Interviewer: The target is a PPPDE domain-containing protein from Herpotrichiellaceae.

Target sequence: MAMMTVYEVQYTRLPAFHAAIYIQRDEAGGLLYHAVGSGVAGFQYEACATKRPQKTRSFYRMWPKGRVAVQDLPRVDLICQEVPVPRVQMVSGVHIQRDCRHWVYEALKDLRAAGVLQEISQKQ

Starting nanobody, numbered sequentially along the chain: EVQLVESGGGQVETGGSLRLSCQASGSLSDLSFVAWFRQRPGKEREFVATISIRDGTTTYGSSVKGRFTISRDNAKSTVYLQMNSLKPEDTAVYYCYAFARSFDSWGQGTQVTVSS

A model of the two together, with the target as the first chain:
């Protein structure tokens, strides 16, 4: 069964970072899943095609979180749509990017629970 | 945990129609969405249609858009797939899939065969 690597990716967006889920499909790029927006306008879930994150000017870092079977790709989007997007947080004035990172954390958790996101190979 | 039972599959001629049913063992209101997937002979499983339980929004795969309609009956805890203008390419095992943030479940599948 064909498998693709799932990454958490971070981009610089001063003064903070933006986080997303990235799935590498081929040499040209893959699919990006994230909560997009701002504290003023609110956030919305978005899934889109993207070139490799490393080719984006604001790219900061990425690391693998697991693998997904090609046949399960539609479930990634369906499940991510059900993860609540961040709401505006003004407590202590900390920062909006924690909310985006929280979204990524919750989405990955749900994908694992559904058996869509498989752990990177482990010794038996 | 929810159990799903598909029914309504069978053999039909090209251009014909079938309605698939997916009955859940519990209330649909406990779910986030219900979807249909299919596996055509020699192919990977593919997305067909989904309905959000939260707001009723539906989405379709490009190969079935305009021909298939997903719907629900909350009183019967059942989700339907109305398949019109069937083609030989629609021959597959059709699976119901239900998701909630605490669990998910697959049905056992129902065979649809479209003859020329």

Designer: Every structure and binding outcome here is a computational prediction, not a measurement.

Interviewer: What does the nanobody's Thr50 to Ile do in CDR2?

Designer: Predicted affinity falls sharply, with no reliable pose. Thr50 rests against the target's Leu78, and the larger isoleucine may not fit there.

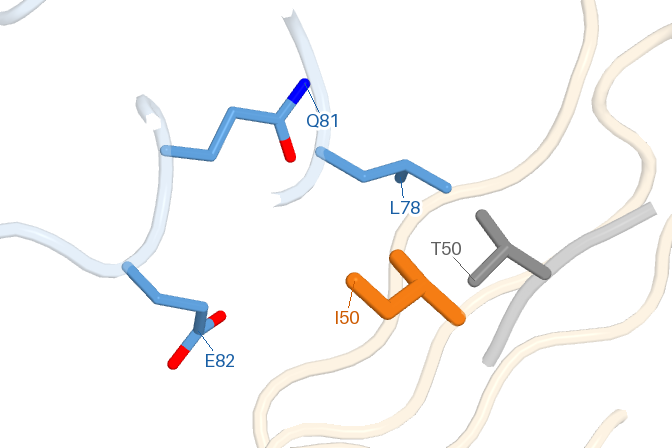
Thr50 to Ile near Leu78 and Glu82, with the old side chain gray, the new one orange and target residues blue. Only one of the repeated predictions is pictured each time, with dashes for its possible hydrogen bonds; the text follows the consensus of the predictions, so the two can differ.

Interviewer: And Phe99 to Trp, in CDR3?

Designer: It outperforms in silico and becomes the current lead. Phenylalanine contacts the target's Ile79, while tryptophan also reaches Glu82 and Asp110. The broader ring probably covers more of that surface.

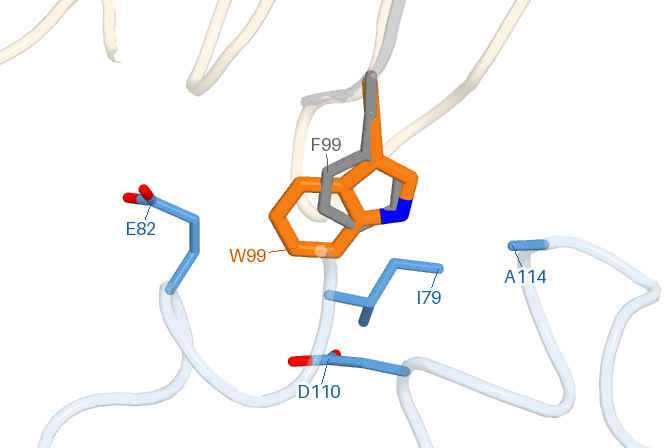
Phe99 to Trp beside the target's Ile79, Glu82 and Asp110.

Interviewer: What about Tyr97 to Glu, also in CDR3?

Designer: The modelled interaction gets much weaker, and placement is uncertain. Tyr97 lies against the target's Arg75 and hydrogen-bonds to it. Glutamate offers the opposite charge to arginine, but apparently cannot replace a ring with a hydroxyl.

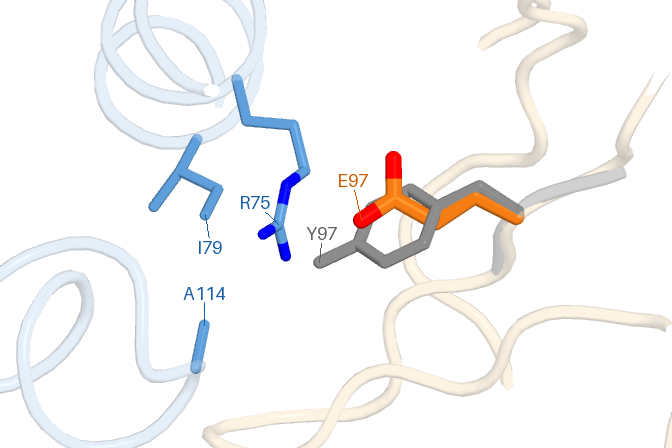
Tyr97 to Glu, overlaid on the earlier pose near the target's Arg75 and Ile79.

Interviewer: How do Phe33 to Met, Trp99 to Arg and Asp104 to Leu fare together?

Designer: They are far inferior by the score, without a trustworthy pose. In the current lead, CDR1's Phe33 covers the target's Leu78, Ile79 and Glu82, and CDR3's Asp104 forms a salt bridge with its Arg75. Two rings and that charge disappear at once, so no single mutation can be blamed.

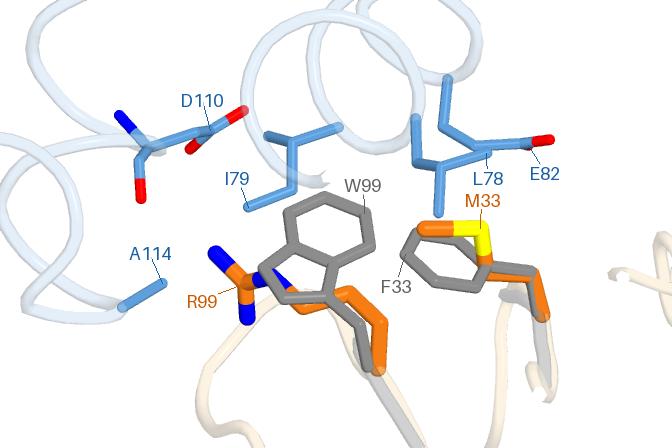
Trp99 to Arg and Phe33 to Met, overlaid on the earlier pose near the target's Leu78, Ile79 and Glu82.

Interviewer: And Trp99 to Arg alone?

Designer: Predicted affinity again drops steeply, with no dependable pose. Arginine could in principle pair with the target's Glu82 or Asp110, but ring packing against Ile79 seems to matter more.

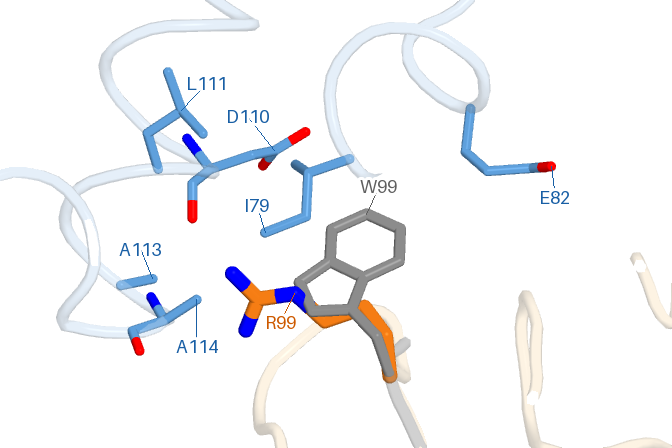
Trp99 to Arg, overlaid on the earlier pose near the target's Ile79, Glu82 and Asp110.

Interviewer: What happens with Ser52 to Gly, Arg54 to Gly and Tyr97 to Trp?

Designer: The set is computed to be highly unfavorable, and the pose is unresolved. In CDR2, Ser52 only grazes the target's Glu82, but Arg54 forms a salt bridge with it. Glycines remove that pairing and may loosen the loop, while tryptophan lacks Tyr97's hydroxyl. Any of these could contribute.

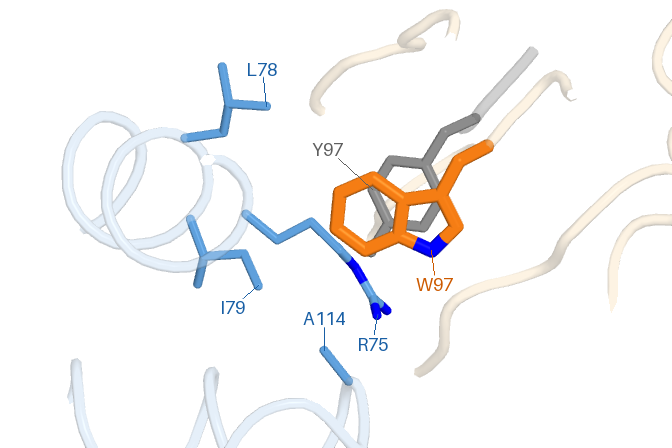
Tyr97 to Trp near the target's Arg75, Leu78 and Ile79.

Interviewer: What about Arg54 to Tyr by itself?

Designer: It underperforms badly in silico, with no convincing placement. Neutral tyrosine cannot form the salt bridge to the target's Glu82, which suggests that this pairing helps anchor CDR2.

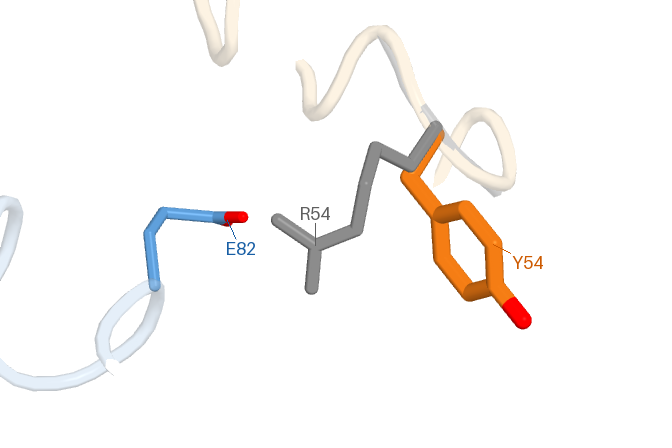
Arg54 to Tyr, overlaid on the earlier pose beside the target's Glu82.

Interviewer: And Phe33 to Leu, Arg54 to Lys and Asp104 to Ser?

Designer: The modelled interaction weakens greatly. Leu33 keeps the target's Leu78 but loses Ile79 and Glu82. Lys54, though still positive, scarcely reaches Glu82, and Ser104 only brushes Arg75 and Ala114. The nanobody's Glu44 also leaves the target's Gln71. These losses may add up, but their shares are unknown.

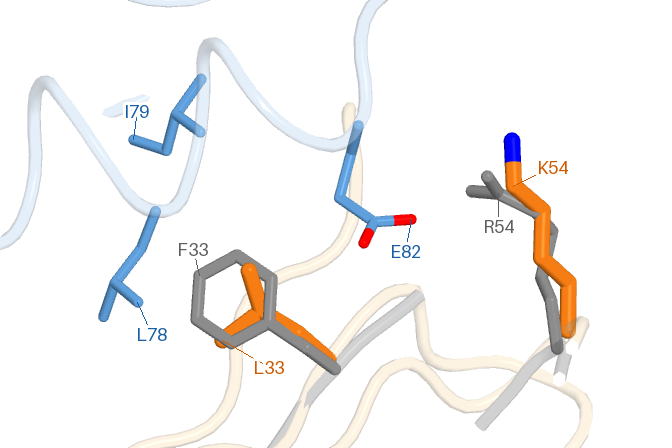
Phe33 to Leu and Arg54 to Lys near the target's Leu78, Ile79 and Glu82.

Interviewer: How does Ser32 to Ala do in CDR1?

Designer: Predicted affinity rises, so it joins Trp99 in the current lead. Both side chains touch the target's Glu82. Elsewhere, the nanobody's Arg45 gains a backbone hydrogen bond to the target's Gln71, while its Phe37 loses the target's Leu78. The binder may settle a little differently, but the local contact doesn't explain the gain.

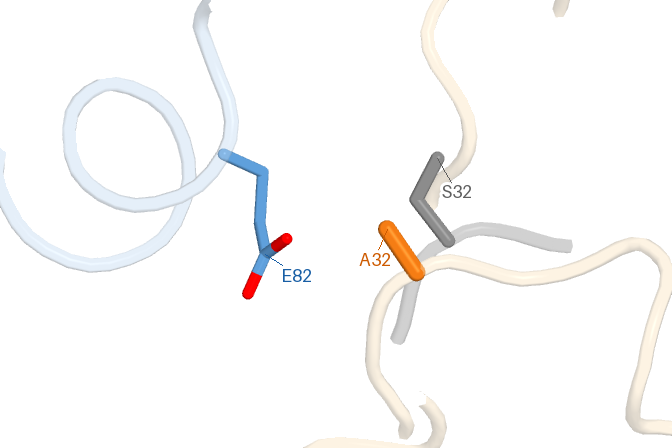
Ser32 to Ala beside the target's Glu82.

Interviewer: What comes of Phe33 to Gly, Ala35 to Tyr and Asp104 to Ser?

Designer: That variant is far inferior by the score, and its placement is doubtful. Glycine removes the ring covering the target's Leu78 and Ile79, and serine gives up the salt bridge to Arg75. Ala35 only skims Leu78, but a tyrosine there may be too bulky. The effects can't be separated.

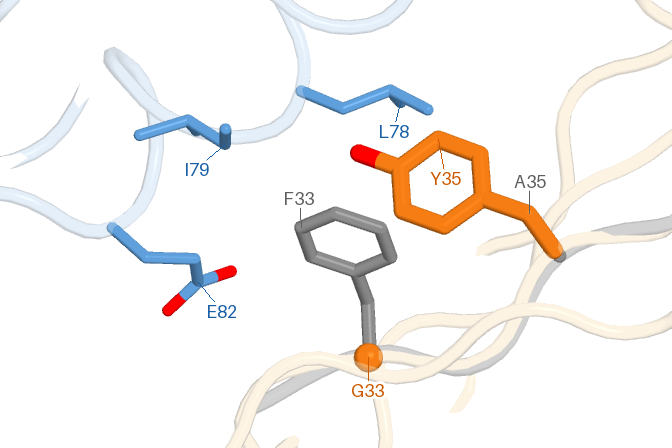
Ala35 to Tyr and Phe33 to Gly, overlaid on the earlier pose near the target's Leu78 and Ile79.

Interviewer: And Phe33 to Tyr alone?

Designer: Predicted affinity falls a long way, with no reliable pose. The mutation adds only a hydroxyl, but Phe33 sits on the target's hydrophobic Leu78 and Ile79, where a polar group may find neither room nor a partner.

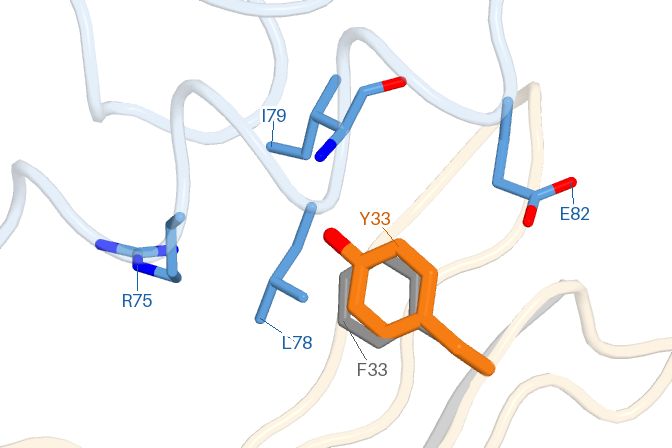
Phe33 to Tyr, overlaid on the earlier pose near the target's Leu78 and Ile79.

Interviewer: What does Arg101 to His do in CDR3?

Designer: It is computed to be strongly unfavorable. Arg101 touches the target's Pro84 and forms salt bridges with Glu106 and Asp110. The shorter, mostly neutral histidine contacts Glu82 instead. The nanobody's Trp99 picks up the target's Ala113 and Ala114, but its Arg45 loses the target's Gln71 and Asp72. Long reach and positive charge both seem useful at position 101.

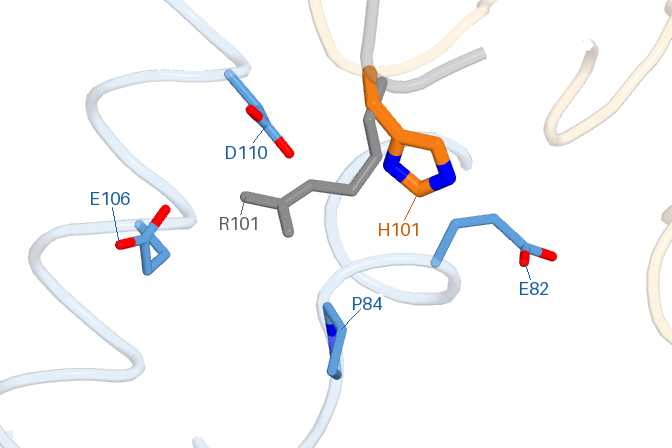
Arg101 to His among the target's Glu82, Pro84, Glu106 and Asp110.

Interviewer: And next door, Ala100 to Arg?

Designer: The modelled interaction becomes much weaker. Neither residue makes a lasting contact with the target, yet the pose shifts and the nanobody's Arg101 loses the target's Pro84. The effect may be indirect, through the shape of CDR3.

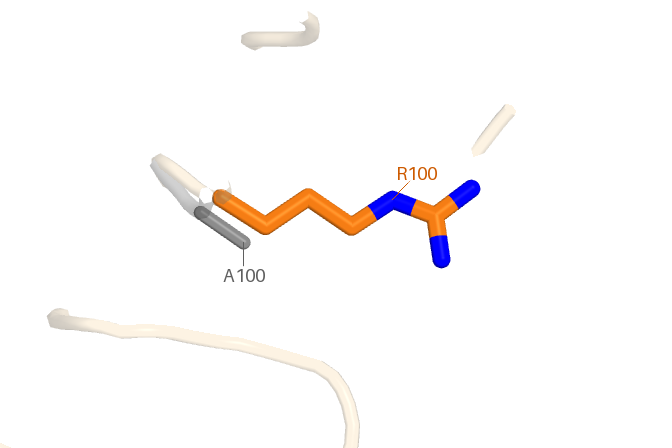
Ala100 to Arg, with no target residue close enough to be drawn.

Interviewer: How about Phe33 to Leu, Trp99 to Val and Asp104 to Tyr?

Designer: Together they underperform severely in silico, leaving the pose uncertain. Smaller side chains replace both rings on the target's Ile79, and tyrosine cannot keep the salt bridge to Arg75. Lost packing is plausible, though no mutation is isolated.

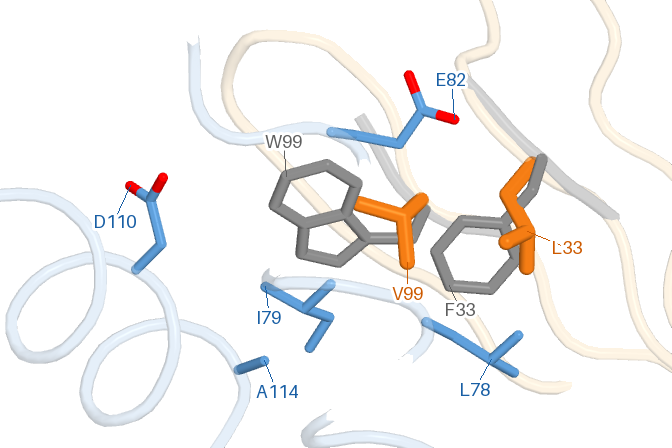
Trp99 to Val and Phe33 to Leu, overlaid on the earlier pose near the target's Leu78, Ile79 and Glu82.

Interviewer: And Ala32 to Ser, Phe33 to Leu and Arg101 to Glu?

Designer: Predicted affinity plunges, with no credible pose. Serine undoes an earlier gain, leucine shrinks the side chain over the target's Leu78 and Ile79, and glutamate brings a negative charge toward its Glu106 and Asp110. Repulsion is a likely contributor, but all three could matter.

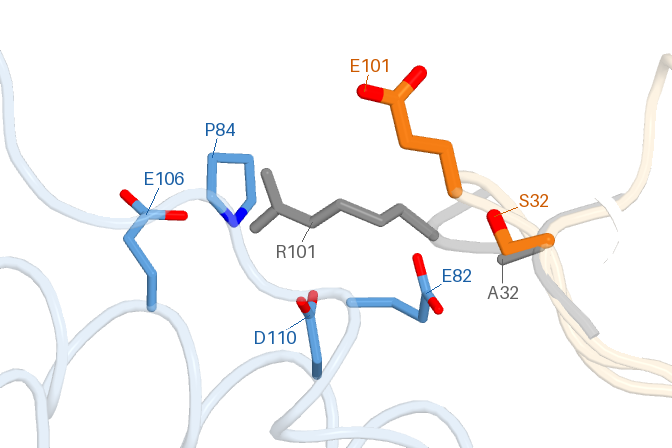
Arg101 to Glu and Ala32 to Ser, overlaid on the earlier pose near the target's Glu82, Glu106 and Asp110.

Interviewer: What about Thr57 to Ser, Trp99 to Tyr and Asp104 to Asn?

Designer: This set is superior by the score, and all three enter the current lead. Position 57, in CDR2, has no stable target contact either way. Tyr99 keeps the target's Ile79 and Glu82 but loses Asp110, and Asn104 keeps Ala114 without the salt bridge to Arg75. The nanobody's Phe33 and Arg101 gain contact with the target's Glu82, while its Phe47 leaves the target's Leu78. Closer packing around Glu82 may help, though no one mutation earns the credit. That salt bridge is evidently dispensable in this combination.

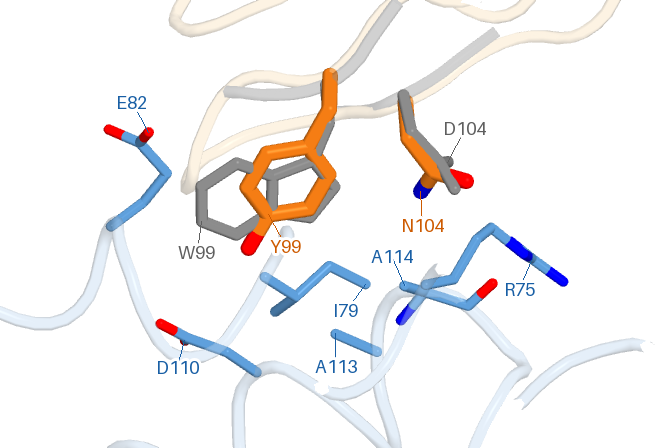
Trp99 to Tyr and Asp104 to Asn near the target's Arg75, Ile79, Glu82 and Ala114.

Interviewer: And Tyr97 to Leu?

Designer: The modelled interaction gets weaker. Leucine still lies against the target's Arg75 but cannot hydrogen-bond to it. The nanobody's Asn104 gains such a bond, apparently without compensating, and its Arg45 stops packing against the target's Gln71. Tyr97 stays.

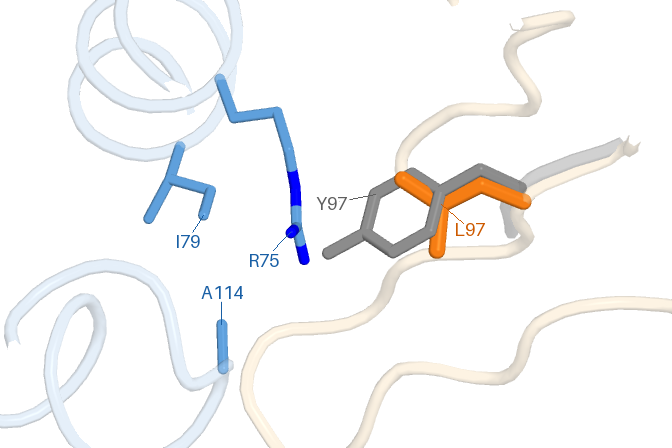
Tyr97 to Leu beside the target's Arg75 and Ile79.

Interviewer: Which design is best overall?

Designer: The one carrying Ser32 to Ala, Thr57 to Ser, Phe99 to Tyr and Asp104 to Asn. It far outperforms the start in silico, with a confidently predicted interface.

Final sequence: EVQLVESGGGQVETGGSLRLSCQASGSLSDLAFVAWFRQRPGKEREFVATISIRDGSTTYGSSVKGRFTISRDNAKSTVYLQMNSLKPEDTAVYYCYAYARSFNSWGQGTQVTVSS

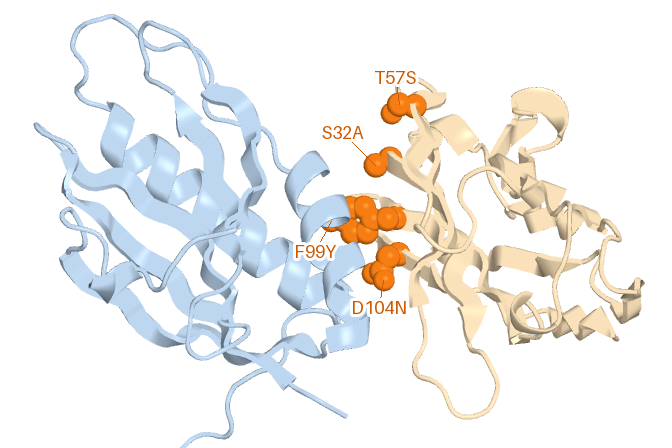
The final complex, with the target pale blue, the binder pale orange and side chains that differ from the start as orange spheres.

Interviewer: What does this target want from a binder?

Designer: The predictions favor aromatic rings on its helical patch at Leu78, Ile79 and Glu82, with phenylalanine at binder position 33 and tyrosine or tryptophan at 99. They favor arginines at 54 and 101, the first pairing with the target's Glu82 and the second with its Glu106 and Asp110. Its Arg75 suits Tyr97, which supplies both packing and a hydrogen bond. The nanobody's framework contributes too: Phe37 and Trp106 meet the target's Arg75, Phe47 its Pro74, and Arg45 its Gln71 and Asp72.

The predictions prefer small residues at binder positions 32, 50 and 100, and accept asparagine at 104 in the final combination. They argue against adding a hydroxyl at 33, replacing either arginine, or trading the rings at 97 and 99 for charges, even charges that look complementary.